The target is a response regulator receiver protein from Allomuricauda.

Target sequence: MEKTIILVDDDPTFNWVSSKLIQKVSPDLKVKEFSNGRMALDFLQDNFNEKDHYTILLDINMPEMNGWEFMDAIEKSDWANSKSISVYIVSSSTDPSDMETARTYGLIKDYLQKPLNFDVVTDIVSQQ

Starting nanobody, numbered sequentially like the target: EVQLVESGGGLVQAGGSLRLSCVASGITFDLEFTAWYRQPPGNERDWVATIFDDESYYADSVKGRFTVSRDNAKNTLYLQMNSLEPEDTATYYCWDAEKNIWGQGTLVTVSS

The structures and effects on binding described here are a model's plausible estimates, and none has been measured.

What does isoleucine in place of Phe52, in the binder's CDR2, do? This mutation is predicted to strengthen binding and is kept. Phenylalanine lies against the target's Lys20 and Lys24, while isoleucine retains Lys20 alone. The smaller side chain may fit this helix more easily, though the contacts do not explain the gain.

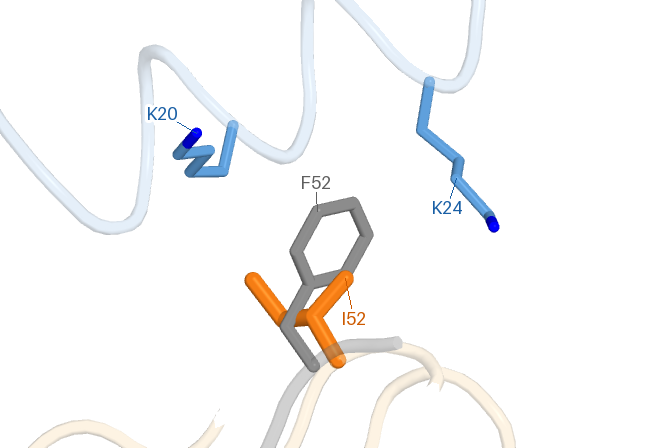
Isoleucine in place of binder Phe52 beside target Lys20 and Lys24, with the old side chain gray, the new one orange and target residues blue. Only one of the repeated predictions is pictured each time, with dashes for its possible hydrogen bonds; only those that persist from model to model count as bonds in the text.

What happens with isoleucine in place of the binder's Thr50, aspartate in place of Trp95 and phenylalanine in place of Ala97? Predicted affinity falls sharply, and the model cannot place the binder reliably. Thr50 only grazes the target's Val17, but Trp95 in CDR3 covers target Pro115, Leu116 and Asn117, and Ala97 shares a backbone hydrogen bond with target Phe118. Losing the broad ring or crowding that bond could be responsible, but the mutations cannot be judged separately.

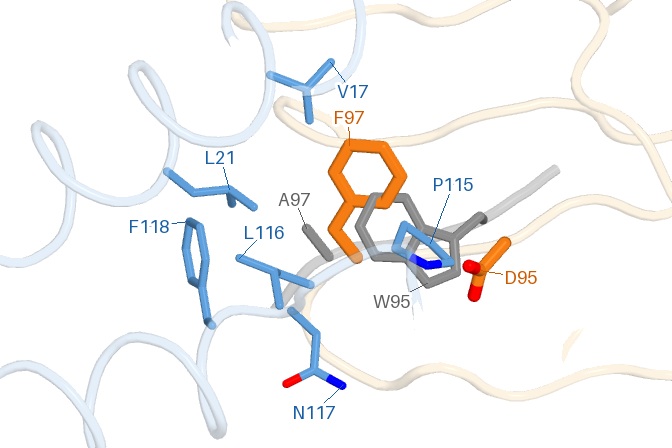
Aspartate in place of binder Trp95 and phenylalanine in place of Ala97, near target Pro115 through Phe118.

How does tyrosine in place of Phe33, in the binder's CDR1, fare? It is predicted to weaken binding. Phenylalanine nestles among the target's Val17, Lys20, Leu21 and Phe118, whereas tyrosine touches Lys24 and Phe118, with binder Thr50 and Ile52 moving against Val17. In these surroundings, the added hydroxyl seems to draw the ring off a greasy patch.

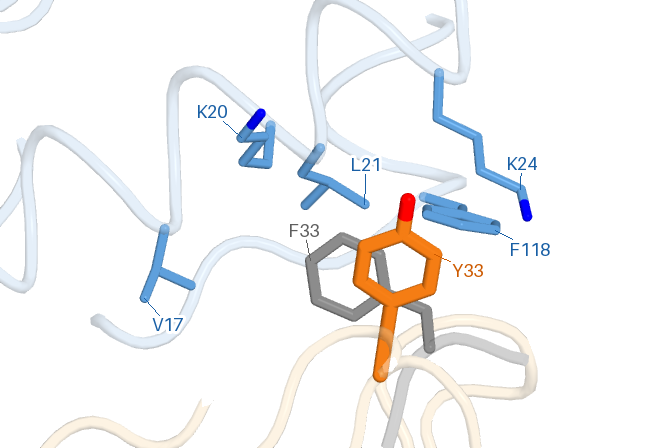
Tyrosine in place of binder Phe33, with target Val17, Lys20, Leu21, Lys24 and Phe118.

What about tryptophan in place of the binder's Glu32, also in CDR1? Predicted affinity falls. A salt bridge to the target's Lys24 gives way to packing against Lys24 and Phe118. Binder Phe33 loses target Lys20 and Phe118, and binder Ala97 stops packing against Phe118, suggesting that the large ring displaces its current neighbors.

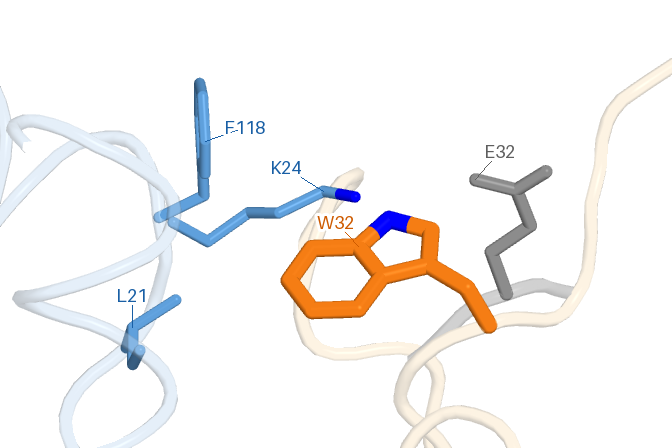
Tryptophan in place of binder Glu32, with target Leu21, Lys24 and Phe118.

What follows from tyrosine in place of the binder's Ile52? The mutation is expected to weaken binding. Contact shifts from the target's Lys20 to Lys24, and binder Asp53 loses its salt bridge with Lys24. The longer side chain may be getting in the way of that charge pair.

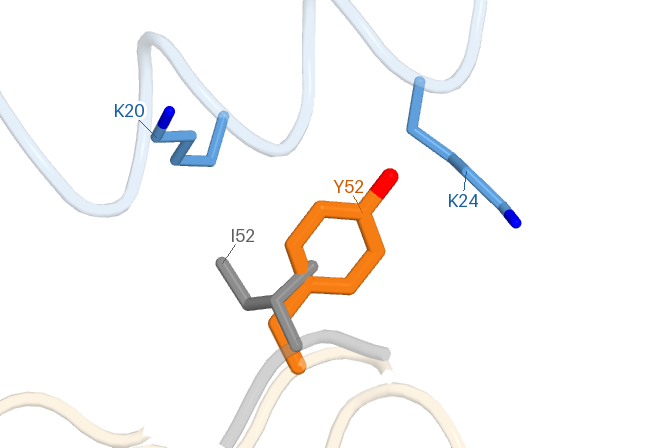
Tyrosine in place of binder Ile52, beside target Lys20 and Lys24.

How does threonine in place of the binder's Glu32 compare with the best design so far? Predicted affinity holds steady, and glutamate stays. Threonine merely brushes the target's Lys24, so the lost salt bridge probably contributes little, as is common for charge pairs exposed to water.

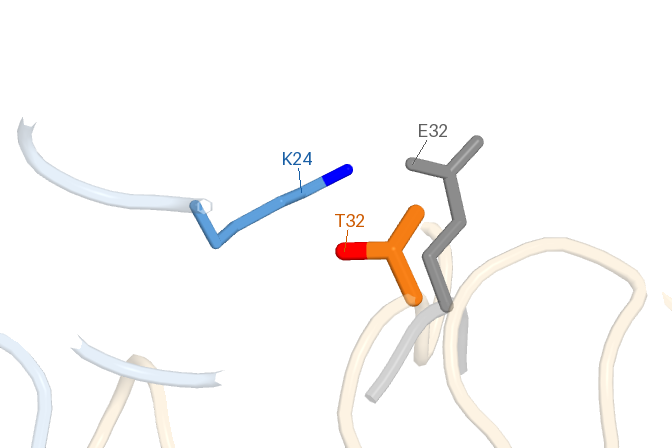
Threonine in place of binder Glu32, near target Lys24.

What if the binder has serine in place of Glu32, glycine in place of Phe33 and serine in place of Glu98? This variant is predicted to weaken binding greatly, and no dependable arrangement of the complex emerges. It removes the salt bridge to target Lys24, the ring among target Val17, Lys20, Leu21 and Phe118, and Glu98's contact with Phe118. The missing ring is a plausible cause, although no variant isolates it.

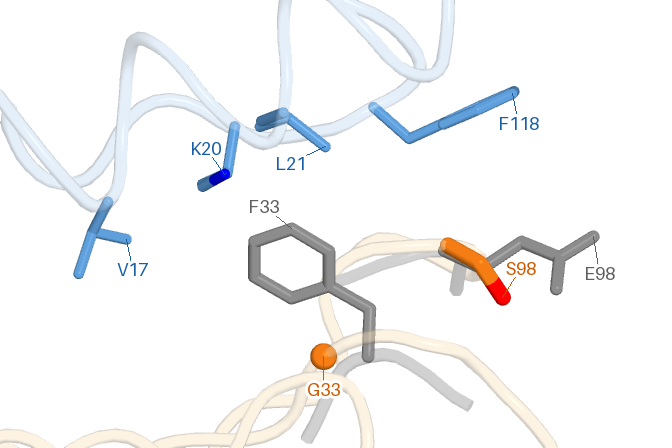
Glycine in place of binder Phe33 and serine in place of Glu98, with target Val17, Lys20, Leu21 and Phe118.

What does histidine in place of Tyr57, in the binder's CDR2, do? Predicted affinity is about the same, and the mutation is left behind. Either ring rests on the target's Trp16. Binder Thr50 and Ile52 now also reach Trp16 and binder Glu55 hydrogen bonds to it, without apparent benefit.

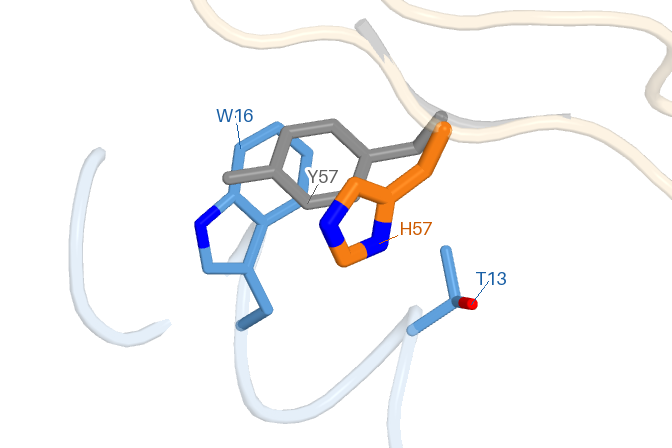
Histidine in place of binder Tyr57 near target Thr13 and Trp16, with the old binder laid onto the new pose.

And aspartate in place of the binder's Tyr57? Predicted affinity hardly moves, so tyrosine remains. Aspartate still touches the target's Trp16, joined by binder Thr50 and Ile52. This position apparently does not need an aromatic ring.

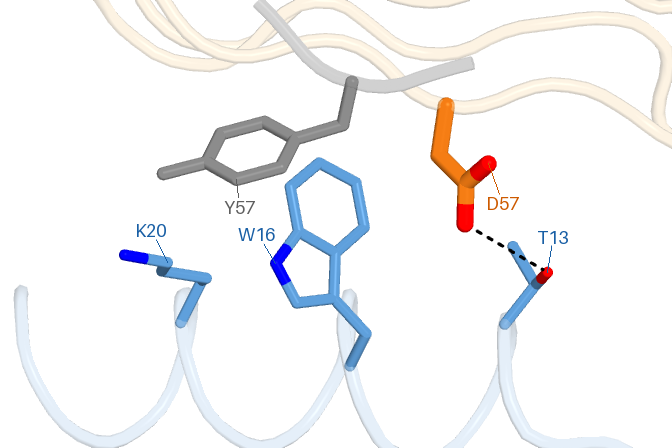
Aspartate in place of binder Tyr57, with target Thr13, Trp16 and Lys20.

What comes of methionine in place of Glu98, in the binder's CDR3? Predicted affinity rises, and this variant becomes the best design so far. Methionine keeps glutamate's contact with the target's Phe118 and also reaches Lys24. Binder Glu32 now leans on Lys24, while binder Phe33 and Ala97 no longer pack against Phe118. A flexible, nonpolar side chain probably suits that ring and the lysine's hydrocarbon stem better than a carboxylate does.

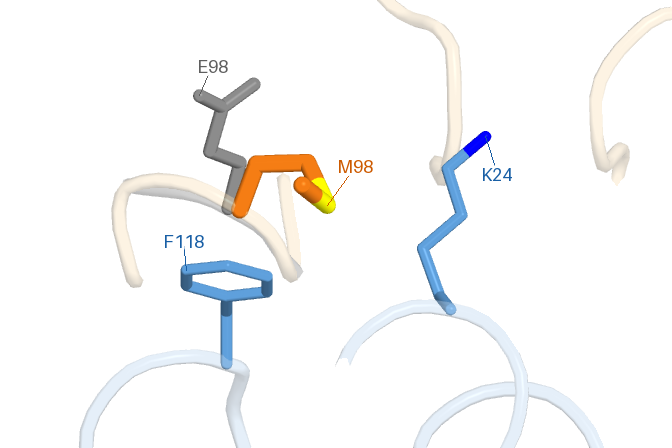
Methionine in place of binder Glu98, with target Lys24 and Phe118.

How does threonine in place of the binder's Ala97 fare? It is predicted to weaken binding. The backbone hydrogen bond to target Phe118 survives and threonine adds contact with target Leu21, but binder Glu32 stops packing against target Lys24. There may be too little room for a branched side chain where the backbones meet.

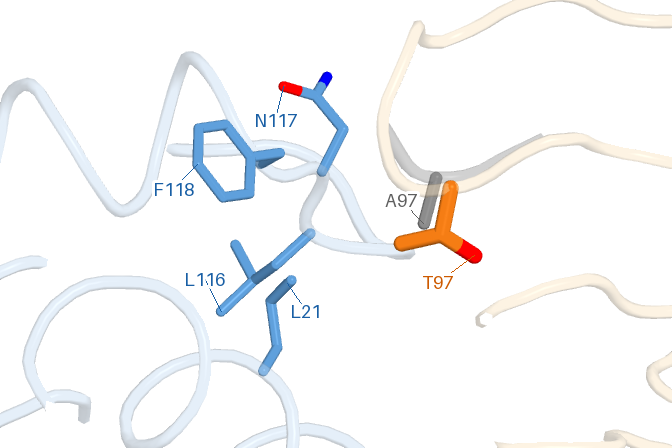
Threonine in place of binder Ala97, with target Leu21, Leu116, Asn117 and Phe118.

What about phenylalanine in place of the binder's Tyr57? Predicted affinity is essentially unchanged, and the mutation is not kept. The ring still lies against the target's Trp16, so the hydroxyl seems dispensable. A new salt bridge between binder Glu55 and target Lys20 brings no evident gain.

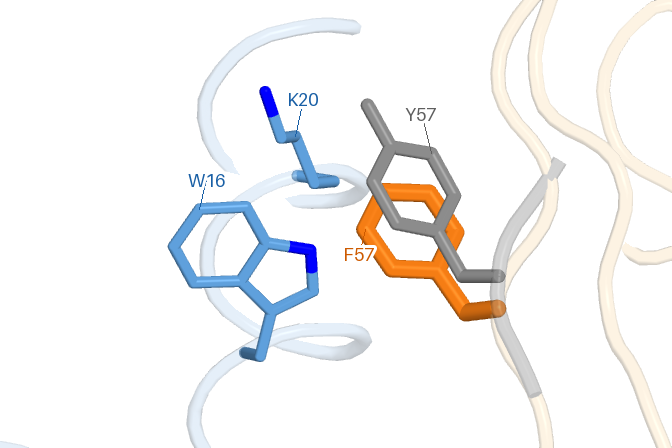
Phenylalanine in place of binder Tyr57, beside target Trp16 and Lys20.

What happens with glutamate in place of the binder's Ala97? Predicted affinity falls steeply. The backbone bond to target Phe118 persists and binder Glu55 pairs with target Lys20, but the binder's Glu32, Phe33 and Trp95 lose their packing against the target's Lys24, Val17 and Leu116, respectively. A longer, charged side chain probably pries open this tight, largely nonpolar spot.

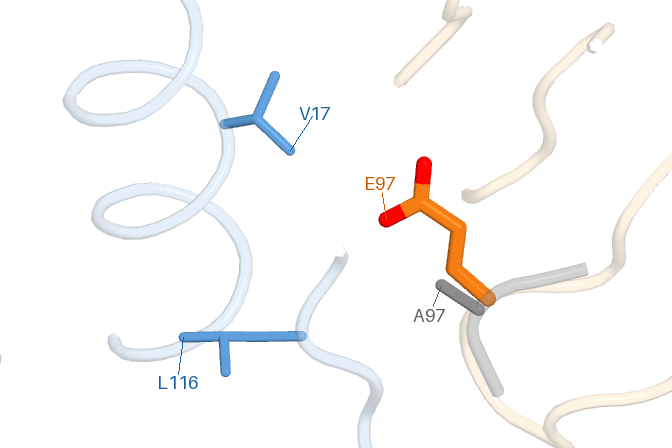
Glutamate in place of binder Ala97, near target Val17 and Leu116.

What does lysine in place of the binder's Tyr57 do? This mutation is predicted to strengthen binding and is carried forward. Lysine keeps the contact with target Trp16, which binder Thr50 and Glu55 now also touch, Glu55 adding a hydrogen bond. Histidine gathers similar contacts without a gain, so these alone do not explain the result. Lysine's positive charge may interact favorably with the tryptophan ring.

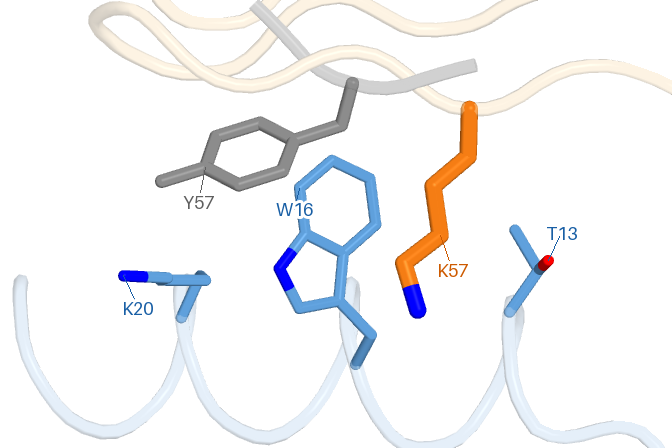
Lysine in place of binder Tyr57, with target Thr13, Trp16 and Lys20.

What if the binder has tryptophan in place of Glu32, tyrosine in place of Phe33 and glycine in place of Ala97? Predicted affinity rises, and all three mutations are kept. Glu32 has no stable partner by now, whereas tryptophan lies along the target's Lys20 and Lys24. Tyrosine gives up those lysines, retains target Val17 and Leu21, and hydrogen bonds to the backbone of target Leu116. Glycine preserves the backbone bond to target Phe118. Binder Lys99 gains a salt bridge with target Asp119, while the binder's Tyr37 and Trp95 lose target Pro115 and Leu116, respectively.

The tryptophan and tyrosine each lower predicted affinity alone in an earlier design. Glycine may make room for them, but Met98 and Lys57 have also arrived since, and no single mutation can be credited.

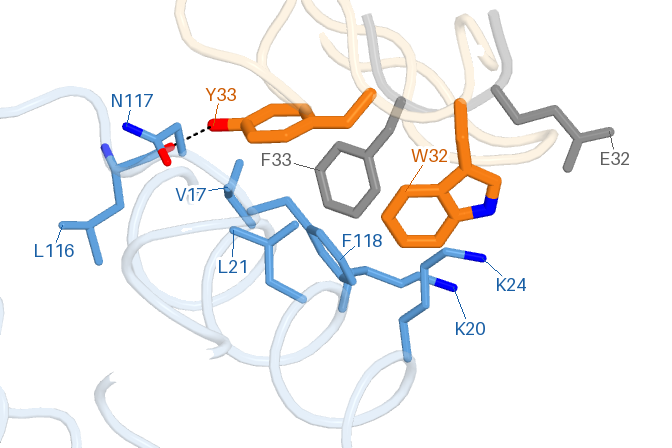
Tryptophan in place of binder Glu32 and tyrosine in place of Phe33, with target Val17, Lys20, Leu21, Lys24, Leu116 and Phe118.

How does phenylalanine in place of the binder's Ile52 fare in this setting? Predicted affinity stays level, and isoleucine is retained. Both touch the target's Trp16 and Lys20, but phenylalanine trades Val17 for Leu21 and Lys24. Binder Trp32 leaves target Lys20 for Leu21 and Phe118, binder Asp53 pairs with target Lys24, and binder Glu55 loses its hydrogen bond to target Trp16. These exchanges may cancel, suggesting that isoleucine's earlier advantage depends on its neighbors.

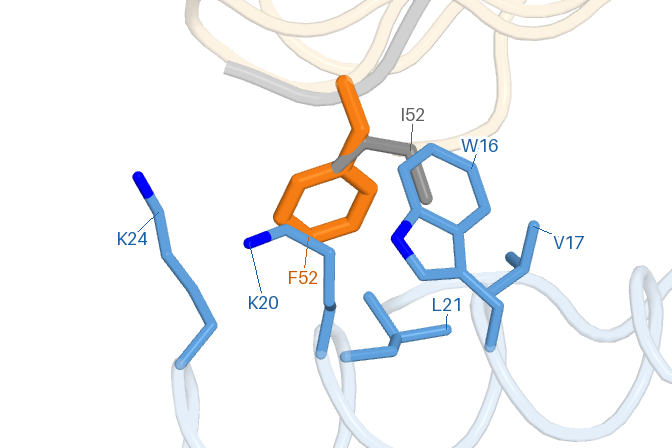
Phenylalanine in place of binder Ile52, with target Trp16, Val17, Lys20, Leu21 and Lys24.

The best design overall carries Trp32, Tyr33, Ile52, Lys57, Gly97 and Met98. Its interface is modelled with confidence, and it is predicted to bind far more strongly than the starting nanobody.

Its sequence is: EVQLVESGGGLVQAGGSLRLSCVASGITFDLWYTAWYRQPPGNERDWVATIIDDESKYADSVKGRFTVSRDNAKNTLYLQMNSLEPEDTATYYCWDGMKNIWGQGTLVTVSS

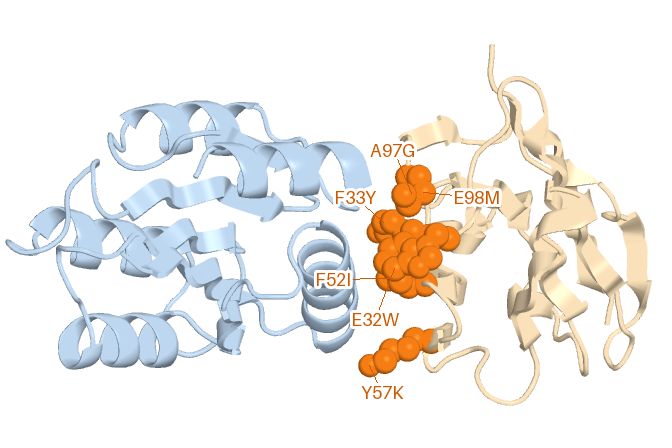
The final complex, with the target pale blue, the binder pale orange and side chains that differ from the start as orange spheres.

The predictions favor a binder that covers the target's helical face from Thr13 to Lys24 together with the stretch from Pro115 to Asp119. They favor an aromatic ring at binder position 33 over target Val17 and Leu21, and a very small residue at 97, where the backbone bonds to target Phe118. Methionine suits binder position 98, between target Phe118 and Lys24. Around target Trp16, isoleucine works at binder position 52, as does phenylalanine in the later setting, while position 57 accepts varied chemistry and does best with lysine. Binder Trp95 stays against target Pro115 and Asn117, though its contribution is never tested alone.

The predictions argue against larger or charged side chains at binder position 97, tyrosine at 52, and stripping the ring from 33 or 95 along with nearby changes. They support Trp32 and Tyr33 only as part of the combination with Gly97, and they give little reason to count on an extra salt bridge to the target's lysines.